User: The target is the Tat pathway signal protein from Parasutterella.

Target sequence: MLRRKLIQAIGAAAVAASLYMPAAFAAQLTTPSFTVELSGDWASQKLPANMAQPGVETYLLASKKAGVGILFNIMKSDMKPKEAIQVMADNLKKQGMRFTMNPIQLPGQDAYQMAYTTRNARMKSTAYVAGNGKRLSNITIMGPKQSEALEVLKTLTPKEQGVFPKF

Starting minibinder: MSESFEDFLEKLKKAGLESTVIFFASSKSSGLTLVVLLVTDEDGDLYIAIVFFRKDKDGKRHPKAALFPLDPPED

Here is the predicted structure of the unmutated complex.
């Protein structure tokens, strides 16, 4: 239902098929920008090849058992992380989102976080933004068990300095 | 004819979809705008829509979107 409605609204679009590949044991997800350790029922998805955009990476990691997801967006961009998270916060405020943590700088880093609950679905969310003047990243945790997502993020190993926050 | 982001949001609304913009970024060098939406359909199912706006060589903007389901339906 949603795929047809979205295609009708925007014209031609390829839609990612949701085939999760859960880790049987400890497994490493390797991307051009980072590695991260997945275990248990954590699974990953990425942009389908026919939706690939130069200079953009998107991944969704999720655990059905924990009820939590981690969205990654990495983009070639010179936006500063402070400006980017403030633009996000302003847009969320205009949309009526209730913040539980206003944008704040992570200690010792050019990286920022904020926390909010969405109006649609009442999704508890924590967003992180970091960047090094060449690439900007957003990592958004969605779901109630935020601490389980943070355990995954603590294993994140970036391939380029300053693109991601240090967890 | 170029499509504005507001026109795109209005089309979603007319299709009965509720959306929240949860990330927005742009690159002046490439002309690419990335928009991330949390989308709820009429049945209450959740999706992440990754929407790209980029000018083609004719100067027109053609949005493209990819969907990631958030709430796996069963089990």
């Amino acid at each position: 239902m949603l795929r047809r409605k979205l295609i009708q609204a925007i014209g031609a679009a390829a839609v990612a098929a949701s085939l999760y590949m859960p880790a049987a044991f400890a497994a490493q997800l390797t991307t051009p920008s980072f590695t991260v350790e997945l275990s248990g029922d954590w699974a990953s998805q990425k942009l389908p090849a026919n939706m690939a955009q130069p200079g953009v990476e998107t991944y969704l990691l999720a655990s059905k058992k924990a009820g939590v997801g981690i969205l990654f967006n990495i983009m070639k961009s010179d936006m500063k992380p402070k400006e980017a998270i403030q633009v996000m916060a302003d847009n969320l405020k205009k949309q009526g989102m209730r913040f539980t943590m206003n944008p704040i700088q992570l200690p010792g880093q050019d990286a920022y976080q904020m926390a909010y609950t969405t109006r649609n679905a009442r999704m508890k969310s924590t967003a992180y933004v970091a960047g090094n003047g060449k690439r900007l990243s957003n990592i958004t945790i969605m779901g109630p068990k935020q601490s389980e997502a943070l355990e995954v993020l603590k294993t994140l190993t970036p391939k380029e300095q300053g693109v991601f926050p240090k967890f | 004819m170029s499509e504005s982001f507001e026109d795109f949001l209005e089309k979603l609304k007319k299709a009965g979809l509720e959306s929240t913009v949860i990330f927005f970024a742009s690159s002046k060098s490439s002309g690419l705008t990335l928009v991330v939406l949390l989308v709820t359909d009429e049945d209450g199912d959740l999706y992440i829509a990754i929407v790209f706006f980029r000018k083609d060589k004719d100067g027109k903007r053609h949005p493209k979107a990819a969907l990631f389901p958030l709430d796996p339906p069963e089990d």

Reply: All structures and binding outcomes discussed here are computed by a predictive model rather than measured.

User: The first variant makes the binder replacements S26T and P72S. Ser26 hydrogen-bonds through its backbone to target Ser77, and Pro72 rests on target Lys64. Does the pair help or harm predicted binding?

Reply: Neither, really, so the starting design remains the incumbent, the best so far. Thr26 keeps the hydrogen bond, which needs no particular side chain. Ser72 has no lasting contact, suggesting that the proline's contributes little.

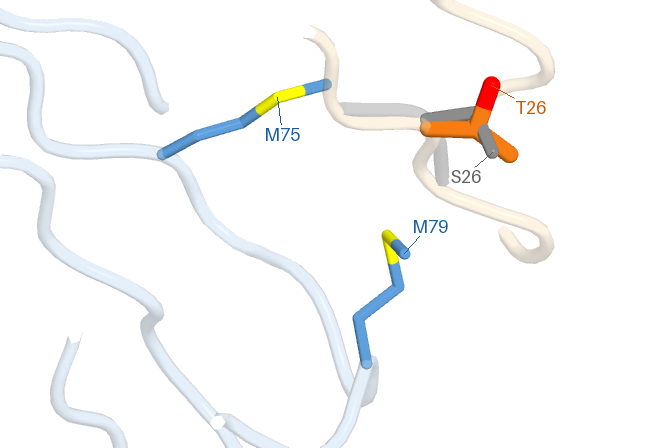
S26T near target Met75 and Met79, with the old side chain gray, the new one orange and target residues blue. The close-ups each come from a single predicted structure, whose polar contacts are dashed; the description keeps to bonds found in a majority of the models.

User: Binder Leu67 lies against target Leu2 and Leu6. In what direction, if any, would L67V move binding?

Reply: Predicted binding stays put. Val67 keeps target Leu6, loses Leu2 and forms backbone hydrogen bonds with Val15 and Ala17. That strand pairing may offset the shorter side chain.

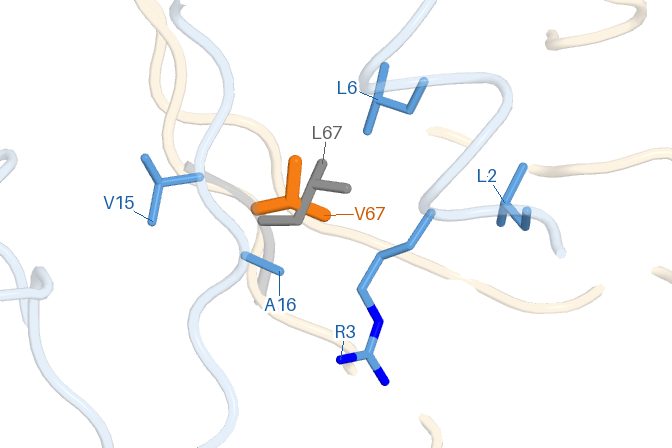
L67V with target Leu2, Leu6 and Val15.

User: Binder Leu17 touches target Leu2, while Thr20 contacts target Met97 and hydrogen-bonds to Asn120. Summarise the consequence of L17A with T20I.

Reply: Greatly reduced predicted binding, and the model cannot place the binder with confidence. Alanine removes hydrophobic surface and isoleucine lacks threonine's hydroxyl, so either or both could be responsible.

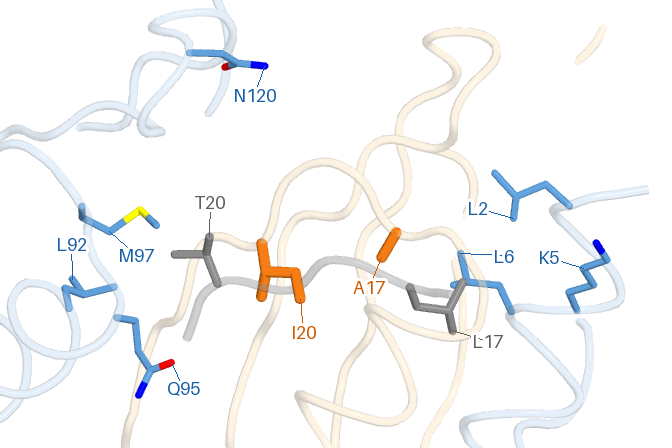
L17A and T20I with target Leu2, Met97 and Asn120.

User: Does L67M, changing the binder leucine that meets target Leu2 and Leu6, help or harm?

Reply: Neither, in the prediction. Met67 keeps target Leu6 and pairs its backbone with Ala17, while binder Pro69 and Leu70 add backbone hydrogen bonds. This position seems to accept hydrophobic side chains of different shapes.

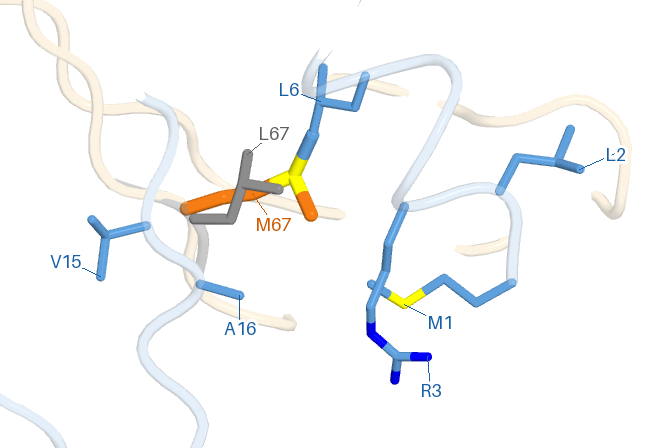
L67M with target Leu2, Arg3 and Leu6.

User: Binder Leu32 touches target Met75; Phe52 sits among target Leu47, Met51, Gln53 and Val56; Pro69 meets target Ser18 and bonds through the backbone to Tyr20. Which way do L32Y, F52H and P69E move binding?

Reply: Downward, the model predicts. Tyr32 keeps target Met75 and adds Gln53, and Glu69 trades the proline's contacts for a salt bridge with target Arg3. His52 retains only Gln53. Losing its hydrophobic partners is a plausible cause, though the replacements cannot be separated.

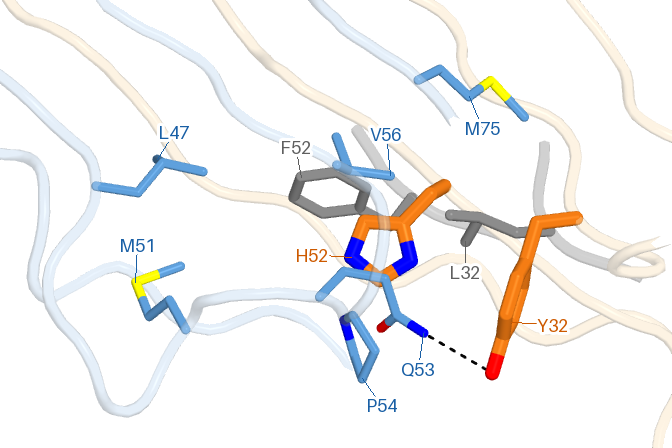
F52H and L32Y with target Leu47, Met51, Gln53, Val56 and Met75.

User: Summarise the effect of S27T, L46A and F52Y. Binder Ser27 touches target Ser77, Leu46 touches target Ala121, and Phe52 occupies the patch around target Met51.

Reply: Reduced predicted binding. Thr27 keeps its partner, Ala46 loses steady contact, and Tyr52 holds target Leu47, Gln53 and Val56 but not Met51. A hydroxyl may suit this greasy patch poorly, but shortening Leu46 could matter too.

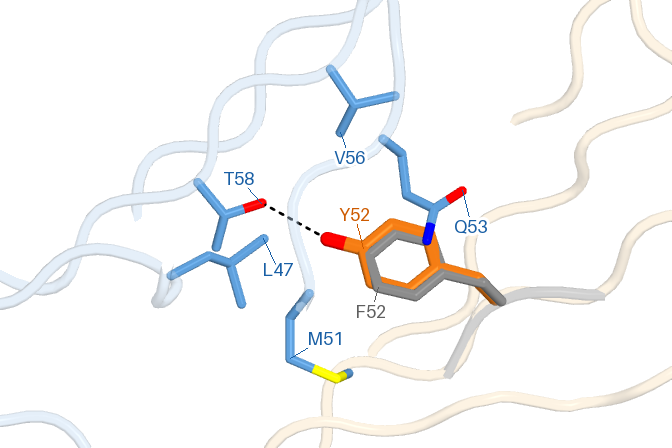
F52Y with target Leu47, Met51, Gln53 and Val56.

User: Binder Ile22 only grazes a hydrophobic area including target Leu71, Met88 and Tyr116, and Ser26 has its backbone bond to target Ser77. Do I22V and S26Q help or harm?

Reply: Predicted binding is about the same. Val22 is similarly loose and Gln26 preserves the bond, so apparently nothing important is disturbed.

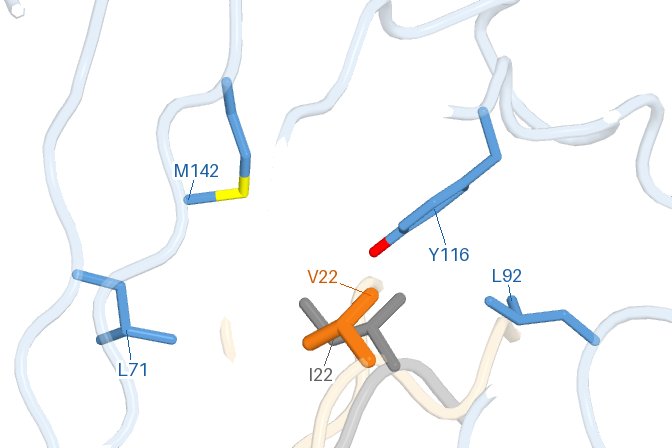
I22V with target Leu71, Leu92, Tyr116 and Met142.

User: Where does S26A take binding, given binder Ser26's bond to target Ser77?

Reply: It stays level in the model. Ala26 makes the same backbone bond, good evidence that the serine hydroxyl is dispensable.

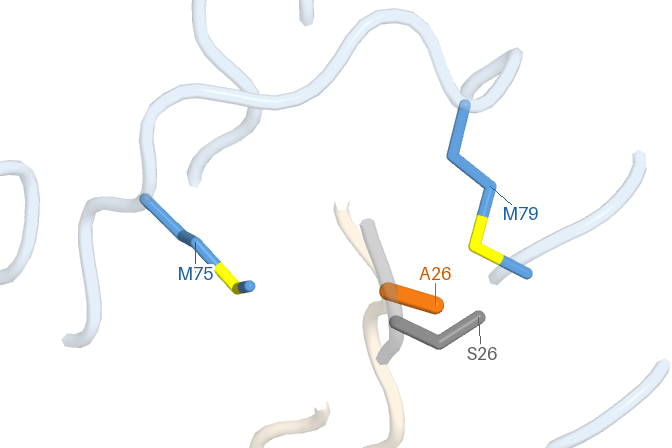
S26A with target Met75 and Met79.

User: Summarise A25S with S26E. Binder Ala25 brushes target Met75, Met79 and Leu136, next to the Ser26 bond with target Ser77.

Reply: Weaker predicted binding. Ser25 stays loose, Glu26 loses the bond, and binder Ser27 and Leu32 lose target Ser77 and Met75 respectively. Since position 26 accepts several uncharged residues, the new charge, or a hydroxyl facing hydrophobic groups at 25, may displace this stretch.

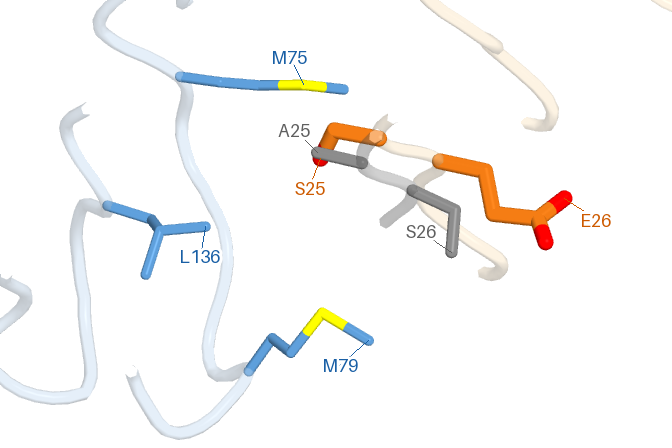
A25S and S26E with target Met75, Met79 and Leu136.

User: Phe5, in the binder's helix, has no stable target contact. Does F5K help or harm?

Reply: It helps predicted binding and becomes the incumbent. Lys5 makes no steady contact either. Elsewhere, binder Glu18 gains a salt bridge to target Arg119, and Tyr47 moves from target Leu2 to Arg3. The effect is presumably indirect; the contacts do not clearly explain it.

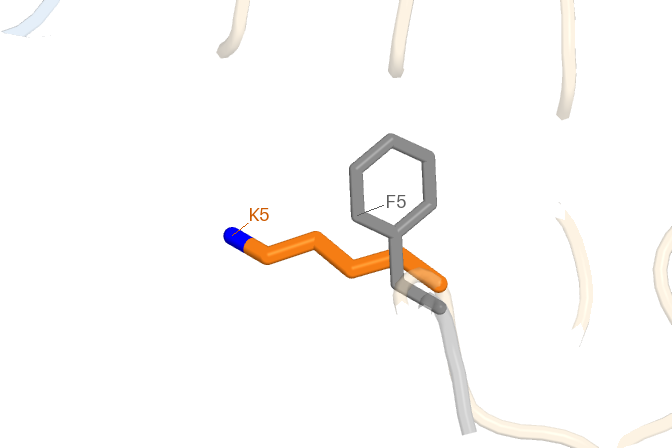
F5K, with no target residue close enough to draw.

User: Binder Ala66 rests on target Met51. In what direction does A66G move binding?

Reply: In neither, according to the prediction. Gly66 only skims target Met51, while binder Val50's predecessor-free neighbourhood is not needed to explain it: binder Ile50 gains target Leu47 and Phe68 gains Tyr59, perhaps making up for the missing methyl group.

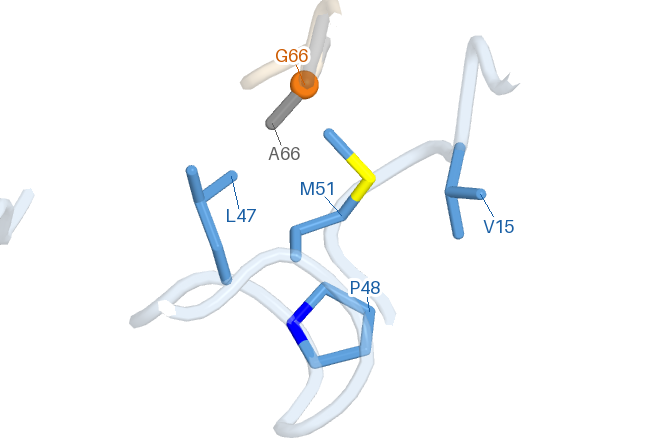
A66G with target Leu47, Pro48 and Met51.

User: Summarise M1F with S29E, at binder loop positions that have no regular target contact.

Reply: Unaltered predicted binding. Neither new residue engages the target steadily. Binder Glu18 loses its bridge to target Arg119 without evident cost, so that bridge is a doubtful explanation for the F5K gain.

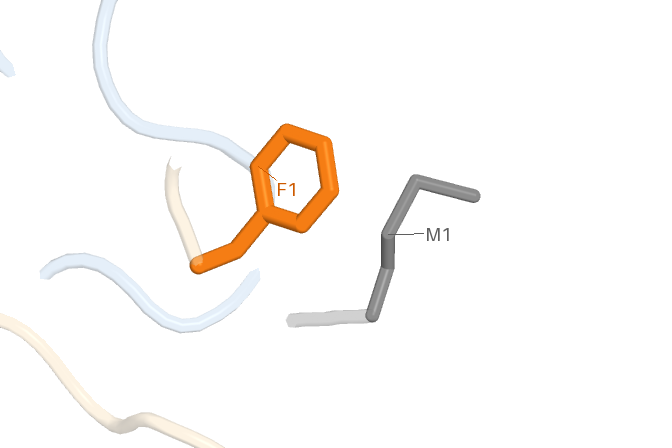
M1F, with the old binder laid onto the new pose and no target residue near enough to draw.

User: Binder Ser19 lightly touches target Gln95 and Asn120, Glu42 contacts target Lys5 and bonds to its backbone, and Phe52 covers the Met51 patch. Do S19R, E42V and F52L help or harm?

Reply: They harm predicted binding. Arg19 remains peripheral, Val42 loses the hydrogen bond, and Leu52 reaches only target Met51 and Val56. Hydrophobicity alone may not replace the broad aromatic ring, although the lost glutamate is also a suspect.

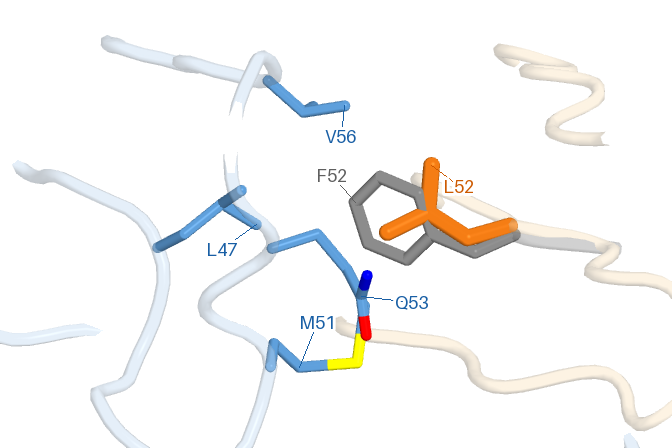
F52L with target Leu47, Met51, Gln53 and Val56.

User: Which way does K11V with F52Y move binding? Binder Lys11 hydrogen-bonds to the backbone of target Ala9, and Phe52 contacts target Leu47, Met51, Gln53 and Val56.

Reply: The prediction goes downward. Val11 lies against target Ala9 and Ala13, Tyr52 keeps only Gln53, and binder Ala65 and Leu67 lose their backbone pairing with target Val15 and Ala17. Each variant that replaces Phe52 fares worse, which implicates that ring, although it is never changed alone.

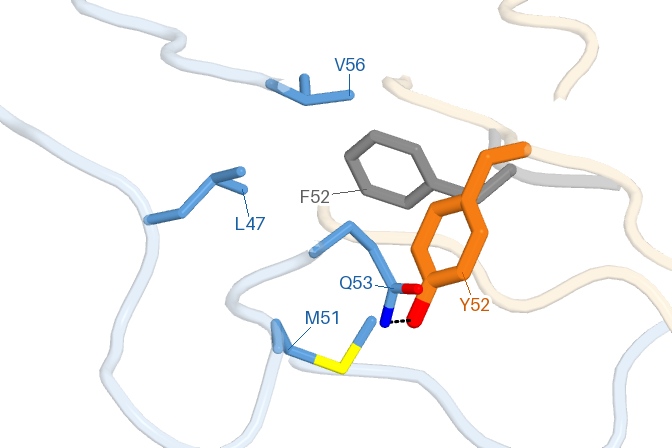
F52Y with target Leu47, Met51, Gln53 and Val56.

User: Summarise L38F with A66G. Binder Leu38 touches target Thr118, Asn120 and Met123, with a backbone bond to Asn120; Ala66 touches target Met51.

Reply: Essentially unchanged predicted binding. Phe38 keeps those contacts and adds target Ala121 and Met142, while Gly66 is loose again. As A66G alone is neutral, the larger ring appears to fit without adding anything.

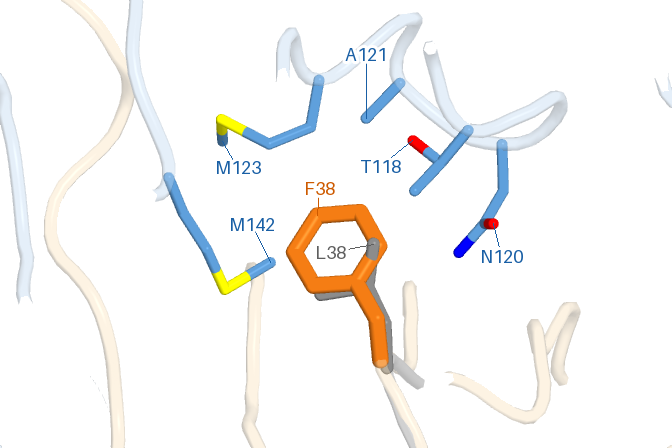
L38F with target Thr118, Asn120, Ala121, Met123 and Met142.

User: Binder Ser19 grazes target Gln95 and Asn120, and Ser30, in a loop, has no steady partner. Do S19P and S30L help or harm?

Reply: They help, the model predicts, and join F5K in the new incumbent. Pro19 only brushes target Gln95, while Leu30 settles on target Gly55, Met75 and Lys76. That added nonpolar contact is the likelier source, though proline might contribute by stiffening the backbone.

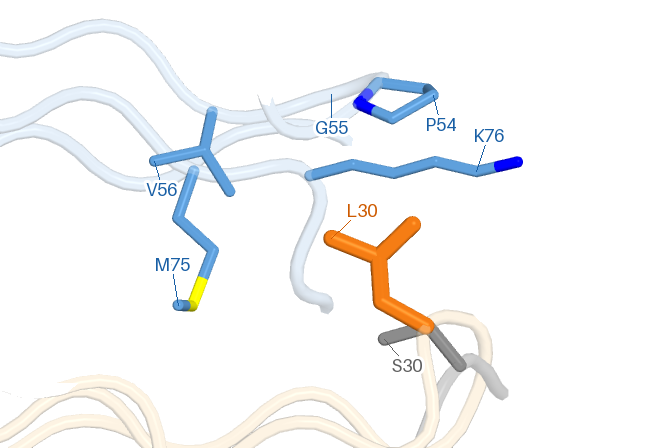
S30L with target Gly55, Met75 and Lys76.

User: In the incumbent, binder Phe24 skims target Val87, Ile50 touches target Thr58, and Pro72 has no stable contact. Where do F24Q, I50V and P72F move binding?

Reply: Upward in the prediction, so all three are carried forward. Gln24 hydrogen-bonds to target Asn91, Val50 makes only light contact, and Phe72 lies across target Gly67, Val68, Gly69 and Met123. Glycines plausibly leave room for a flat ring, and the amide suits a polar partner, but the credit cannot be divided.

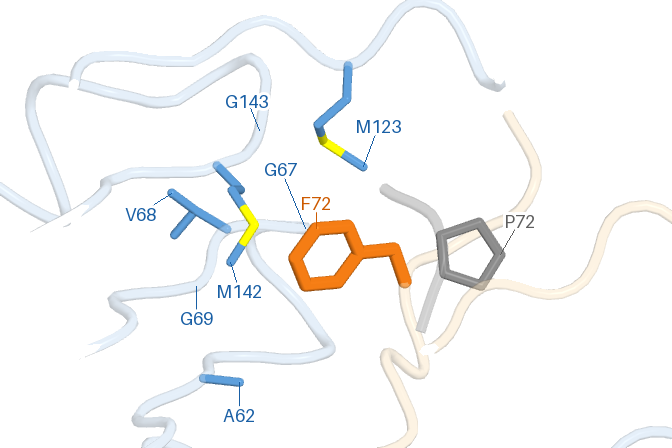
P72F with target Gly67, Val68, Gly69 and Met123.

User: Binder Ile48 sits against target Leu71 and Met142. Summarise the consequence of I48V.

Reply: Unaltered predicted binding, and the incumbent stands. Val48 reaches the same partners, so the extra carbon seems unnecessary.

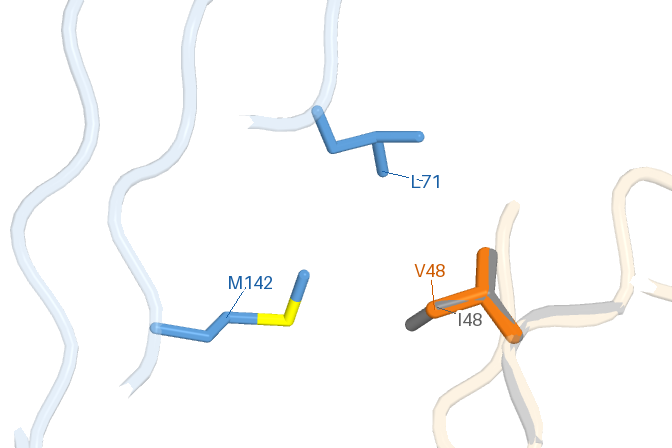
I48V with target Leu71 and Met142.

User: Which design is best overall?

Reply: The one carrying F5K, S19P, F24Q, S30L, I50V and P72F. Its predicted binding is far better than the starting design's, and its modelled interface is confident.

Final sequence: MSESKEDFLEKLKKAGLEPTVIFQASSKSLGLTLVVLLVTDEDGDLYIAVVFFRKDKDGKRHPKAALFPLDFPED

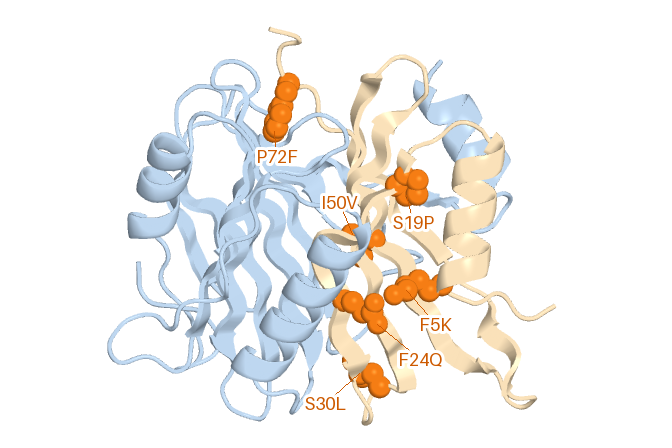
The final complex, target pale blue and binder pale orange, with side chains that differ from the start as orange spheres.

User: What does this target want from a binder?

Reply: The predictions favor broad hydrophobic coverage from the binder's strands. Phe52 covers target Leu47, Met51 and Val56, while Phe23 by target Met88 and Phe68 by target Leu47 and Leu60 make extensive contacts whose importance is untested. Binder positions 38, 48 and 67 accept more than one hydrophobic residue. Backbone bonds join binder 65 and 67 to the target stretch from Ala13 to Ala17, and binder 26 to target Ser77.

At the edges, the favored design has leucine at 30, an aromatic ring at 72 over the target's glycines, and an amide at 24 facing target Asn91, each introduced alongside other changes. Lysine at binder position 5 is preferred to phenylalanine, for unclear reasons.

The predictions argue most strongly against giving up binder Leu17 and Thr20 together, the latter being a hydrogen-bond partner of target Asn120. They also disfavor pairing serine at 25 with glutamate at 26, and variants that put histidine, tyrosine or leucine in place of Phe52.